# Nanobody mutants against a Weeksellaceae DUF6876 domain-containing protein

Target, the DUF6876 domain-containing protein from Weeksellaceae: MRITDGVKAVADEEKCYWFLDAIVSYQFEEKFKNQEFQVWKIQRIEETKFKLSATNGNKKILVTQDIEYSDFFFSEFTIWKEGGVLLLPSEH

Starting nanobody, numbered sequentially along its chain: EVQLVESGGGLVQTGDSLRLSCAASGSGTRFTNMAWFRQAPGKQRELVARVILPNGTSYADFAKVRFTISRDTAKQTVYLQMSSLRPEDTAVYYCAVVLLAPYYWGQGTQVTVSS

In silico complex, binder last:
């Protein structure tokens, strides 16, 4: 799995490499193996609690997972996976 | 270098419980995403459960009711508590640290469930 300079910059600043690692770990599941395009998000649901989710870009939800604690600064962060690359939506 | 050492496997009877342990050690890497996988004979390796700092857990469908993953961050150790074991749970269970690259895998521990 490769990441863009933009994804790396956010991961370094926000210390959110765990999110990238989670994306990679889910690729072992069968429902992700034929999904060439994936939209991954973390979204704040409380002060320190987040929801991690993935869709296929056509509003089909592939996974949701509660994250009990993160000090991530923003209320939302979106990463796209196109093939073997993680990128920001703005980098498309 | 990263080392993953699984323990706690063995031969058990249907309905038994078993606790697997995975001790992780090494420097120069993050241990934020650790997981258990299993591989039965003739099948592909499949995810059982994962734990993601900050304290997220997720399970494969077959595991969500009967298995519990937990973590002792101070010891860098991940556990898989398996209960109500069935013959179809027979497999080699692997611990993993999942990173962008590389993945680190343990050598596995055999779990065999007899009827």
């Amino acid at each position: 799995m490769r990441i863009t300079d933009g994804v790396k910059a956010v991961a370094d600043e926000e210390k959110c490499y765990w999110f990238l690692d989670a994306i990679v770990s889910y690729q072992f599941e069968e429902k992700f193996k034929n999904q060439e395009f994936q939209v991954w998000k973390i979204q704040r649901i409380e002060e320190t609690k987040f929801k991690l989710s993935a869709t296929n870009g056509n509003k089909k939800i592939l996974v949701t997972q509660d994250i009990e604690y993160s000090d991530f600064f923003f209320s939302e962060f979106t990463i796209w996976k196109e093939g073997g690359v993680l990128l920001l939506p703005s980098e498309h | 270098e990263v080392q993953l050492v699984e323990s706690g496997g063995g031969l058990v009877q249907t309905g038994d419980s078993l606790r697997l342990s995975c001790a992780a050690s090494g420097s120069g890497t993050r241990f934020t995403n650790m997981a258990w996988f299993r591989q039965a004979p003739g099948k592909q390796r499949e995810l059982v459960a994962r734990v993601i700092l900050p304290n997220g857990t997720s399970y494969a469908d077959f595991a969500k009711v009967r298995f519990t993953i937990s973590r002792d961050t101070a010891k860098q150790t991940v556990y898989l508590q398996m209960s109500s074991l069935r013959p179809e749970d027979t497999a080699v269970y692997y611990c993993a640290v999942v990173l962008l690259a590389p993945y680190y895998w343990g050598q596995g521990t055999q779990v065999t469930v007899s009827s």

All structures and all effects of sequence changes were computed, not measured.

## CDR2 and the target surface around Q65

I52Y, in the binder's CDR2, was predicted to be deleterious. The isoleucine had rested against target A22 and Q65, and the tyrosine mutant could not be placed reliably. An aromatic ring was probably too bulky for this space.

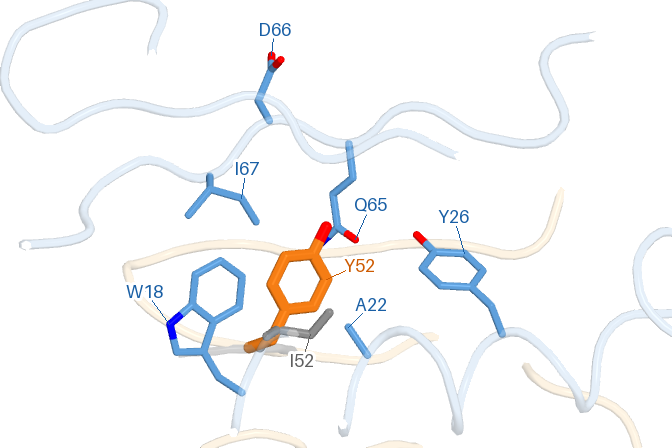
I52Y laid onto the earlier pose near target A22 and Q65, with the old side chain gray, the new one orange and target residues blue. Dashes in these pictures mark polar contacts in a single prediction; some don't hold up in repeat predictions, and the text doesn't count them.

The calculation disfavored L53R. The leucine had only grazed target W18, yet arginine left the binding mode uncertain. A long, charged side chain may suit this aromatic neighbor poorly.

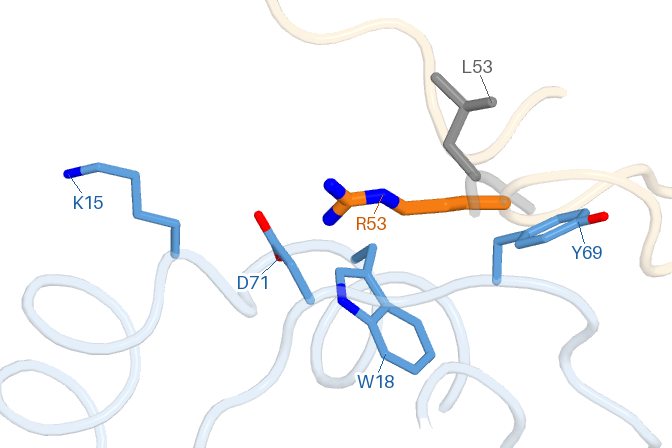
L53R with target K15, W18, Y69 and D71.

I52A was predicted to weaken binding. Alanine removed most of the side chain that had met target A22 and Q65, and no dependable pose emerged. Together with the tyrosine result, this suggested a need for a medium-sized hydrophobic residue.

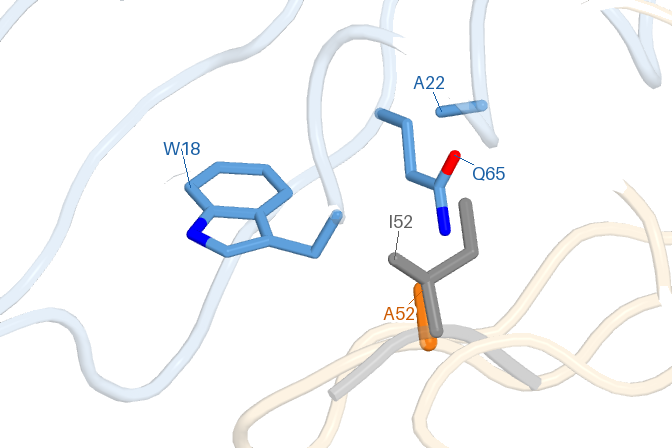
I52A laid onto the earlier pose, with target W18, A22 and Q65.

With G56S, the modelled interface improved. Glycine had skimmed target Q65 and D66, whereas serine hydrogen-bonded through its backbone to Q65, lay against I67 and hydrogen-bonded to the E68 backbone. A small polar residue apparently secured CDR2 along this strand, and the mutant became the running best.

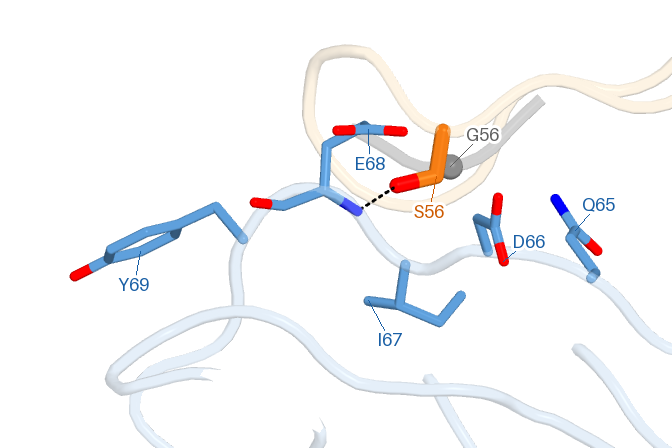
G56S with target Q65 through Y69.

## CDR1, CDR3 and the target helices

N33R, in CDR1, was predicted to be strongly deleterious. The asparagine had sat against target D21. Arginine could in principle pair with that acid, but the complex could not be modelled with confidence, perhaps for lack of room.

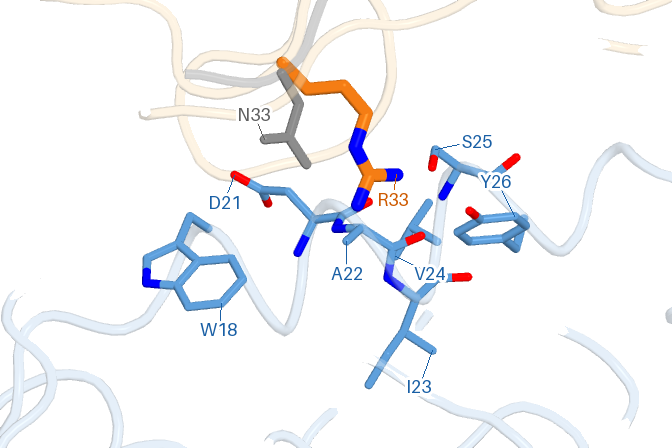
N33R laid onto the earlier pose, with target W18 and D21 through Y26.

The modelled interface deteriorated sharply with the double swap N33Q and L100I. Besides the contact of binder N33 with target D21, this disturbed CDR3's L100, which had nestled among target I3, Y17 and L20 and hydrogen-bonded to D21 through its backbone. No reliable pose remained, and the two swaps' effects could not be separated.

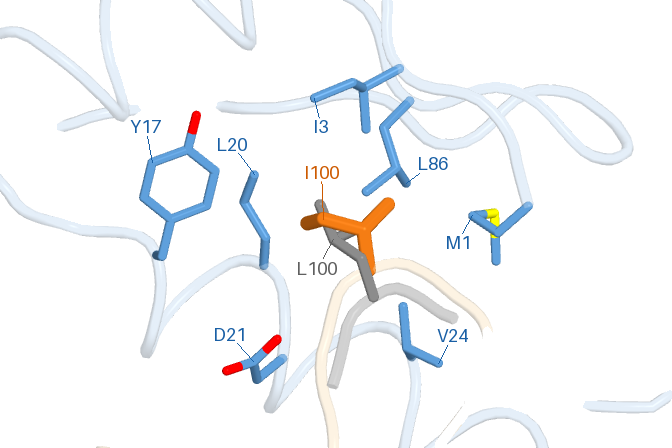
L100I with target I3, Y17, L20 and D21.

N33K was heavily disfavored by the calculation. Replacing the asparagine beside target D21 with lysine left the pose unresolved, as arginine had. Side-chain length seemed to outweigh any attraction between opposite charges.

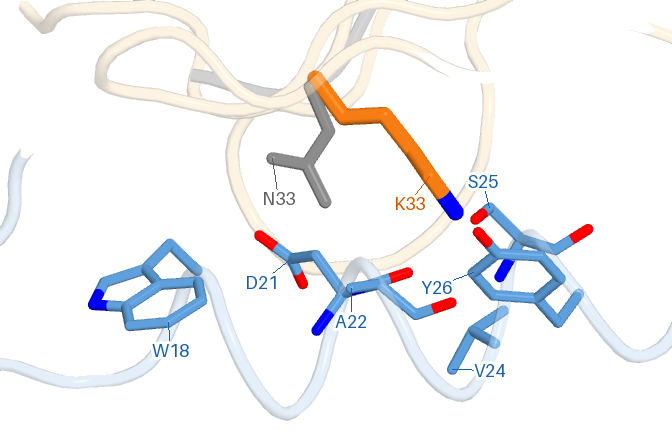
N33K laid onto the earlier pose, with target D21, A22 and S25.

Combining R30P in CDR1 with Y103A in CDR3 was predicted to be neutral. Proline gave up the arginine's contact with target Y17 and its salt bridge to D21, while alanine kept the tyrosine's contact with target F28 but lost V24. These losses did not explain the unchanged outcome, and neither swap was kept.

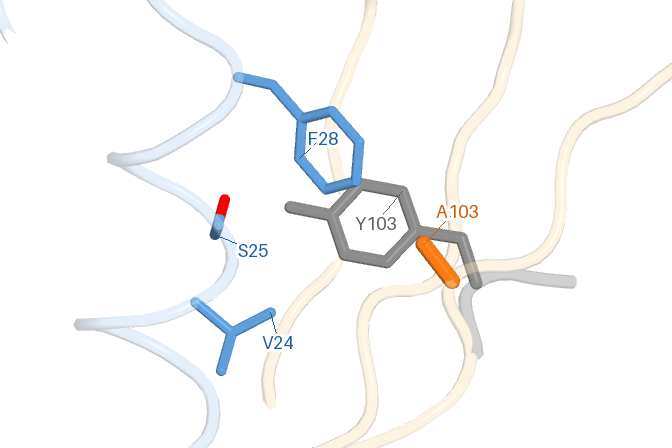
Y103A with target V24, S25 and F28.

V98I and L99A, made together in CDR3, were predicted to strengthen binding. Valine had contacted target S25, and the larger isoleucine also reached V24 and F28. Position 99 only brushed target D21 and V24 before and after, and binder I52 lost a contact with target W18. Fuller hydrophobic packing at 98 was a plausible cause, though neither swap was tested alone. Both entered the running best.

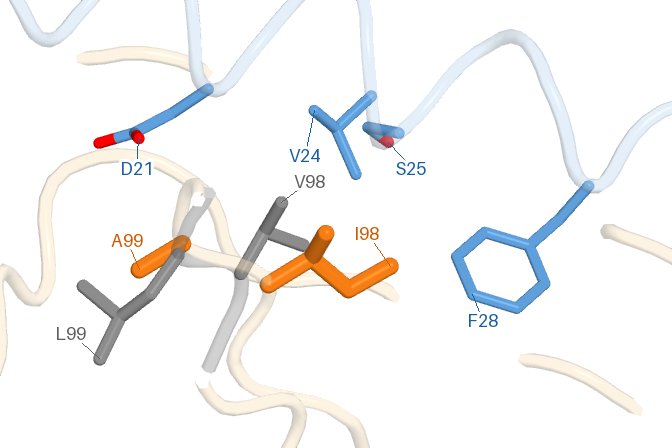
V98I and L99A with target D21, V24, S25 and F28.

R30P on its own was predicted to be deleterious in this background. Proline made no lasting target contact, and a new hydrogen bond from binder T32 to target D21 apparently did not offset the loss of the arginine's salt bridge and Y17 contact.

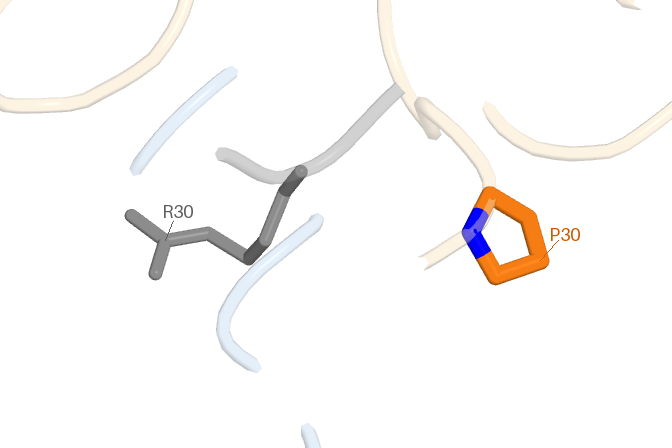
R30P, with the old binder laid onto the new pose and no target residue close enough to be drawn.

The calculation also disfavored R30K. Lysine retained the charge but engaged neither target Y17 nor D21 steadily, although binder T32 again bonded to D21. Arginine's flat guanidinium group may be better able to meet a ring and a carboxylate at once.

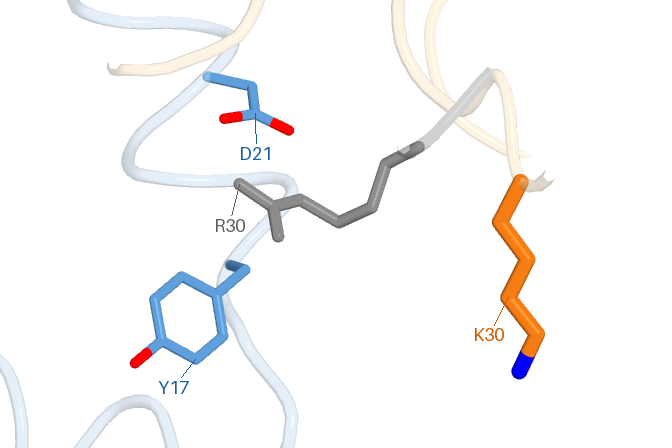
R30K with target Y17 and D21.

N33V was predicted to be beneficial. Valine stayed against target D21 but lacked the asparagine's hydrogen bond to that residue's backbone. Elsewhere, binder T32 bonded to D21, R50 settled against target S25, and I52 regained target W18. A compact side chain probably let its neighbors seat more closely, which longer ones may have prevented. This mutant became the running best.

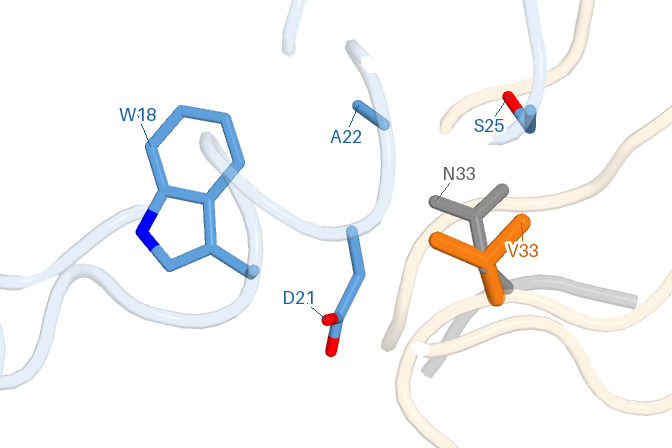
N33V with target W18, D21, A22 and S25.

The modelled interface deteriorated with A99Y. Like alanine, tyrosine made only glancing contact with target D21 and V24, so the contacts offered no explanation. The added bulk may have disturbed CDR3 itself.

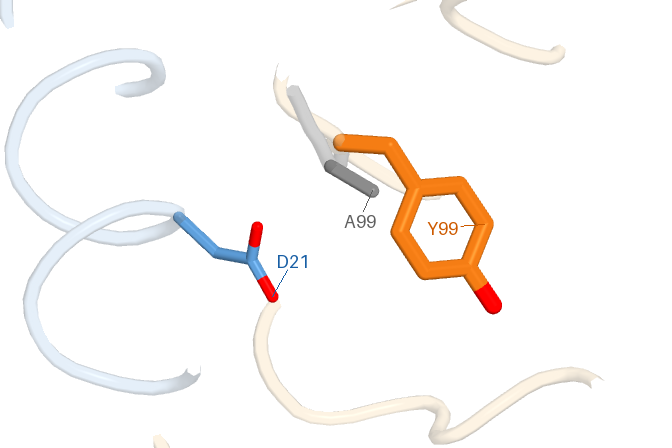
A99Y with target D21.

## The periphery of the CDR loops

P54D, in CDR2, was favored by the calculation. Proline had leaned on target Y69, whereas aspartate had no persistent partner. However, binder I52 gained contact with target I67, and binder L53 with target W18. Removing the rigid proline may have let the loop fit better, and the swap joined the running best.

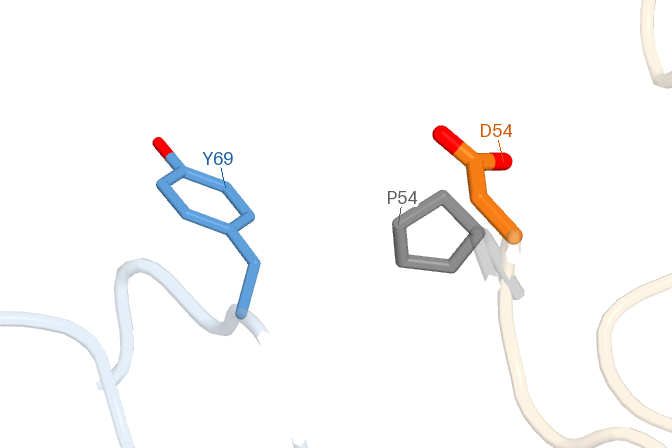
P54D with target Y69.

A101L, in CDR3, made no appreciable difference to predicted binding. Alanine had stood clear of the target, and leucine just reached target M1, while binder R30 added contact with target D21. The leucine probably buried too little surface to matter and was not retained.

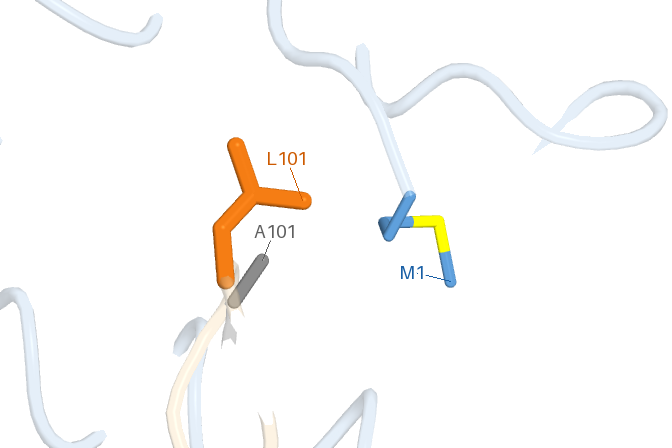
A101L with target M1.

T32N, in CDR1, was predicted to be neutral. Asparagine reproduced the threonine's contact with target W18 and its hydrogen bond to D21, although binder I52 lost touch with W18. Either small polar residue seemed adequate, and threonine stayed.

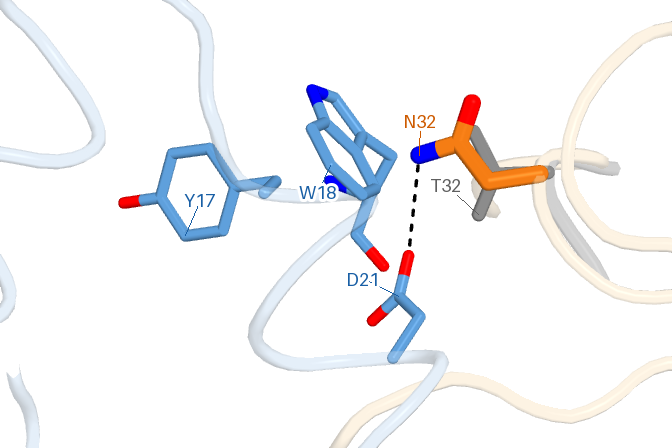
T32N with target Y17, W18 and D21.

## Binder positions 50 and 100

The pair R50W and L100F was predicted to weaken binding greatly. In CDR2, tryptophan still lay against target S25 and Y26 but lost the arginine's hydrogen bonds to them and its salt bridge to E29. Phenylalanine kept the leucine's backbone bond to target D21 and its contacts with M1 and I3, but traded Y17 and L20 for R2. CDR2 contacts also shifted: binder I52 left target I67, S56 bonded to the target D66 backbone, and S58 exchanged target Y26 and Q65 for E29. Either swap, or both, could have been responsible.

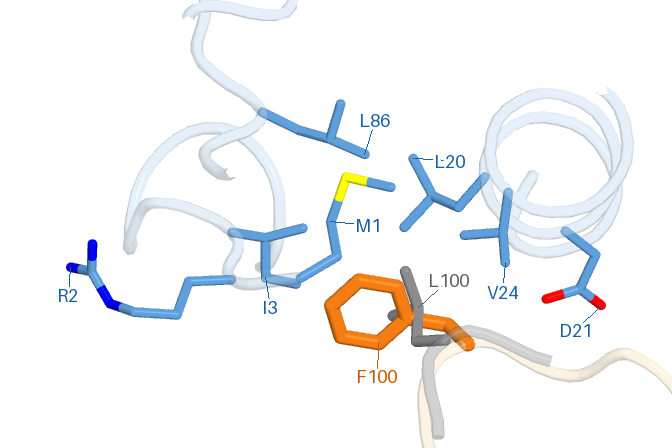
L100F with target M1, R2, I3, L20 and D21.

The calculation disfavored L100R. Arginine preserved the backbone bond to target D21 and the contact with Y17, but abandoned M1, I3 and L20, probably because a charged group suits that hydrophobic patch poorly. Binder R30 also lost target Y17 and D21, and binder S58 its bond to target Y26. New contacts from binder I98 to target D21 and binder Y103 to target S25 apparently did not compensate.

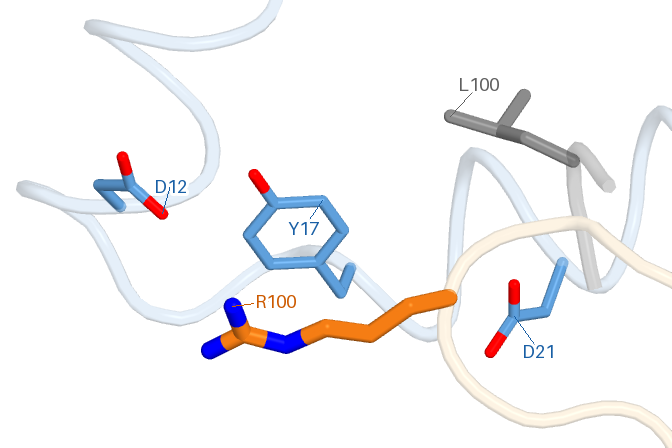
L100R, with the old binder laid onto the new pose, and target D12, Y17 and D21.

## What the target wants from a binder

The best design overall carried N33V, P54D, G56S, V98I and L99A. Its interface was modelled with confidence, and the calculation favored it over the starting nanobody by a wide margin.

Final sequence: EVQLVESGGGLVQTGDSLRLSCAASGSGTRFTVMAWFRQAPGKQRELVARVILDNSTSYADFAKVRFTISRDTAKQTVYLQMSSLRPEDTAVYYCAVIALAPYYWGQGTQVTVSS

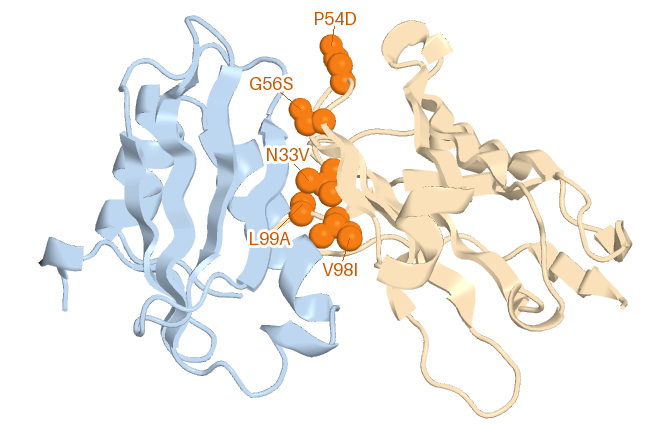
The final complex, with the target pale blue, the binder pale orange and side chains that differ from the start as orange spheres.

The predictions favored aliphatic side chains matched to the available space: binder L100 against target M1, I3, Y17 and L20, binder I52 among target W18, A22 and I67, L53 beside W18, and compact V33 over target D21 and A22. Binder I98, introduced alongside A99, covered target V24, S25 and F28. Binder Y103 and the untested framework residues F37 and W105 also surrounded F28.

The favored polar contacts came from arginine at binder position 30 and threonine or asparagine at 32, both facing target D21, and from serine at 56, which joined T57 and S58 at target Q65. Binder R50 linked target S25, Y26 and E29, though it was never swapped alone. Aspartate was preferred to proline at binder position 54, probably for the shape of the loop.

The predictions argued against long basic side chains at binder positions 33, 53 and 100, tyrosine at 52 or 99, alanine at 52, lysine or proline as a lone swap at 30, and the combination of tryptophan at 50 with phenylalanine at 100.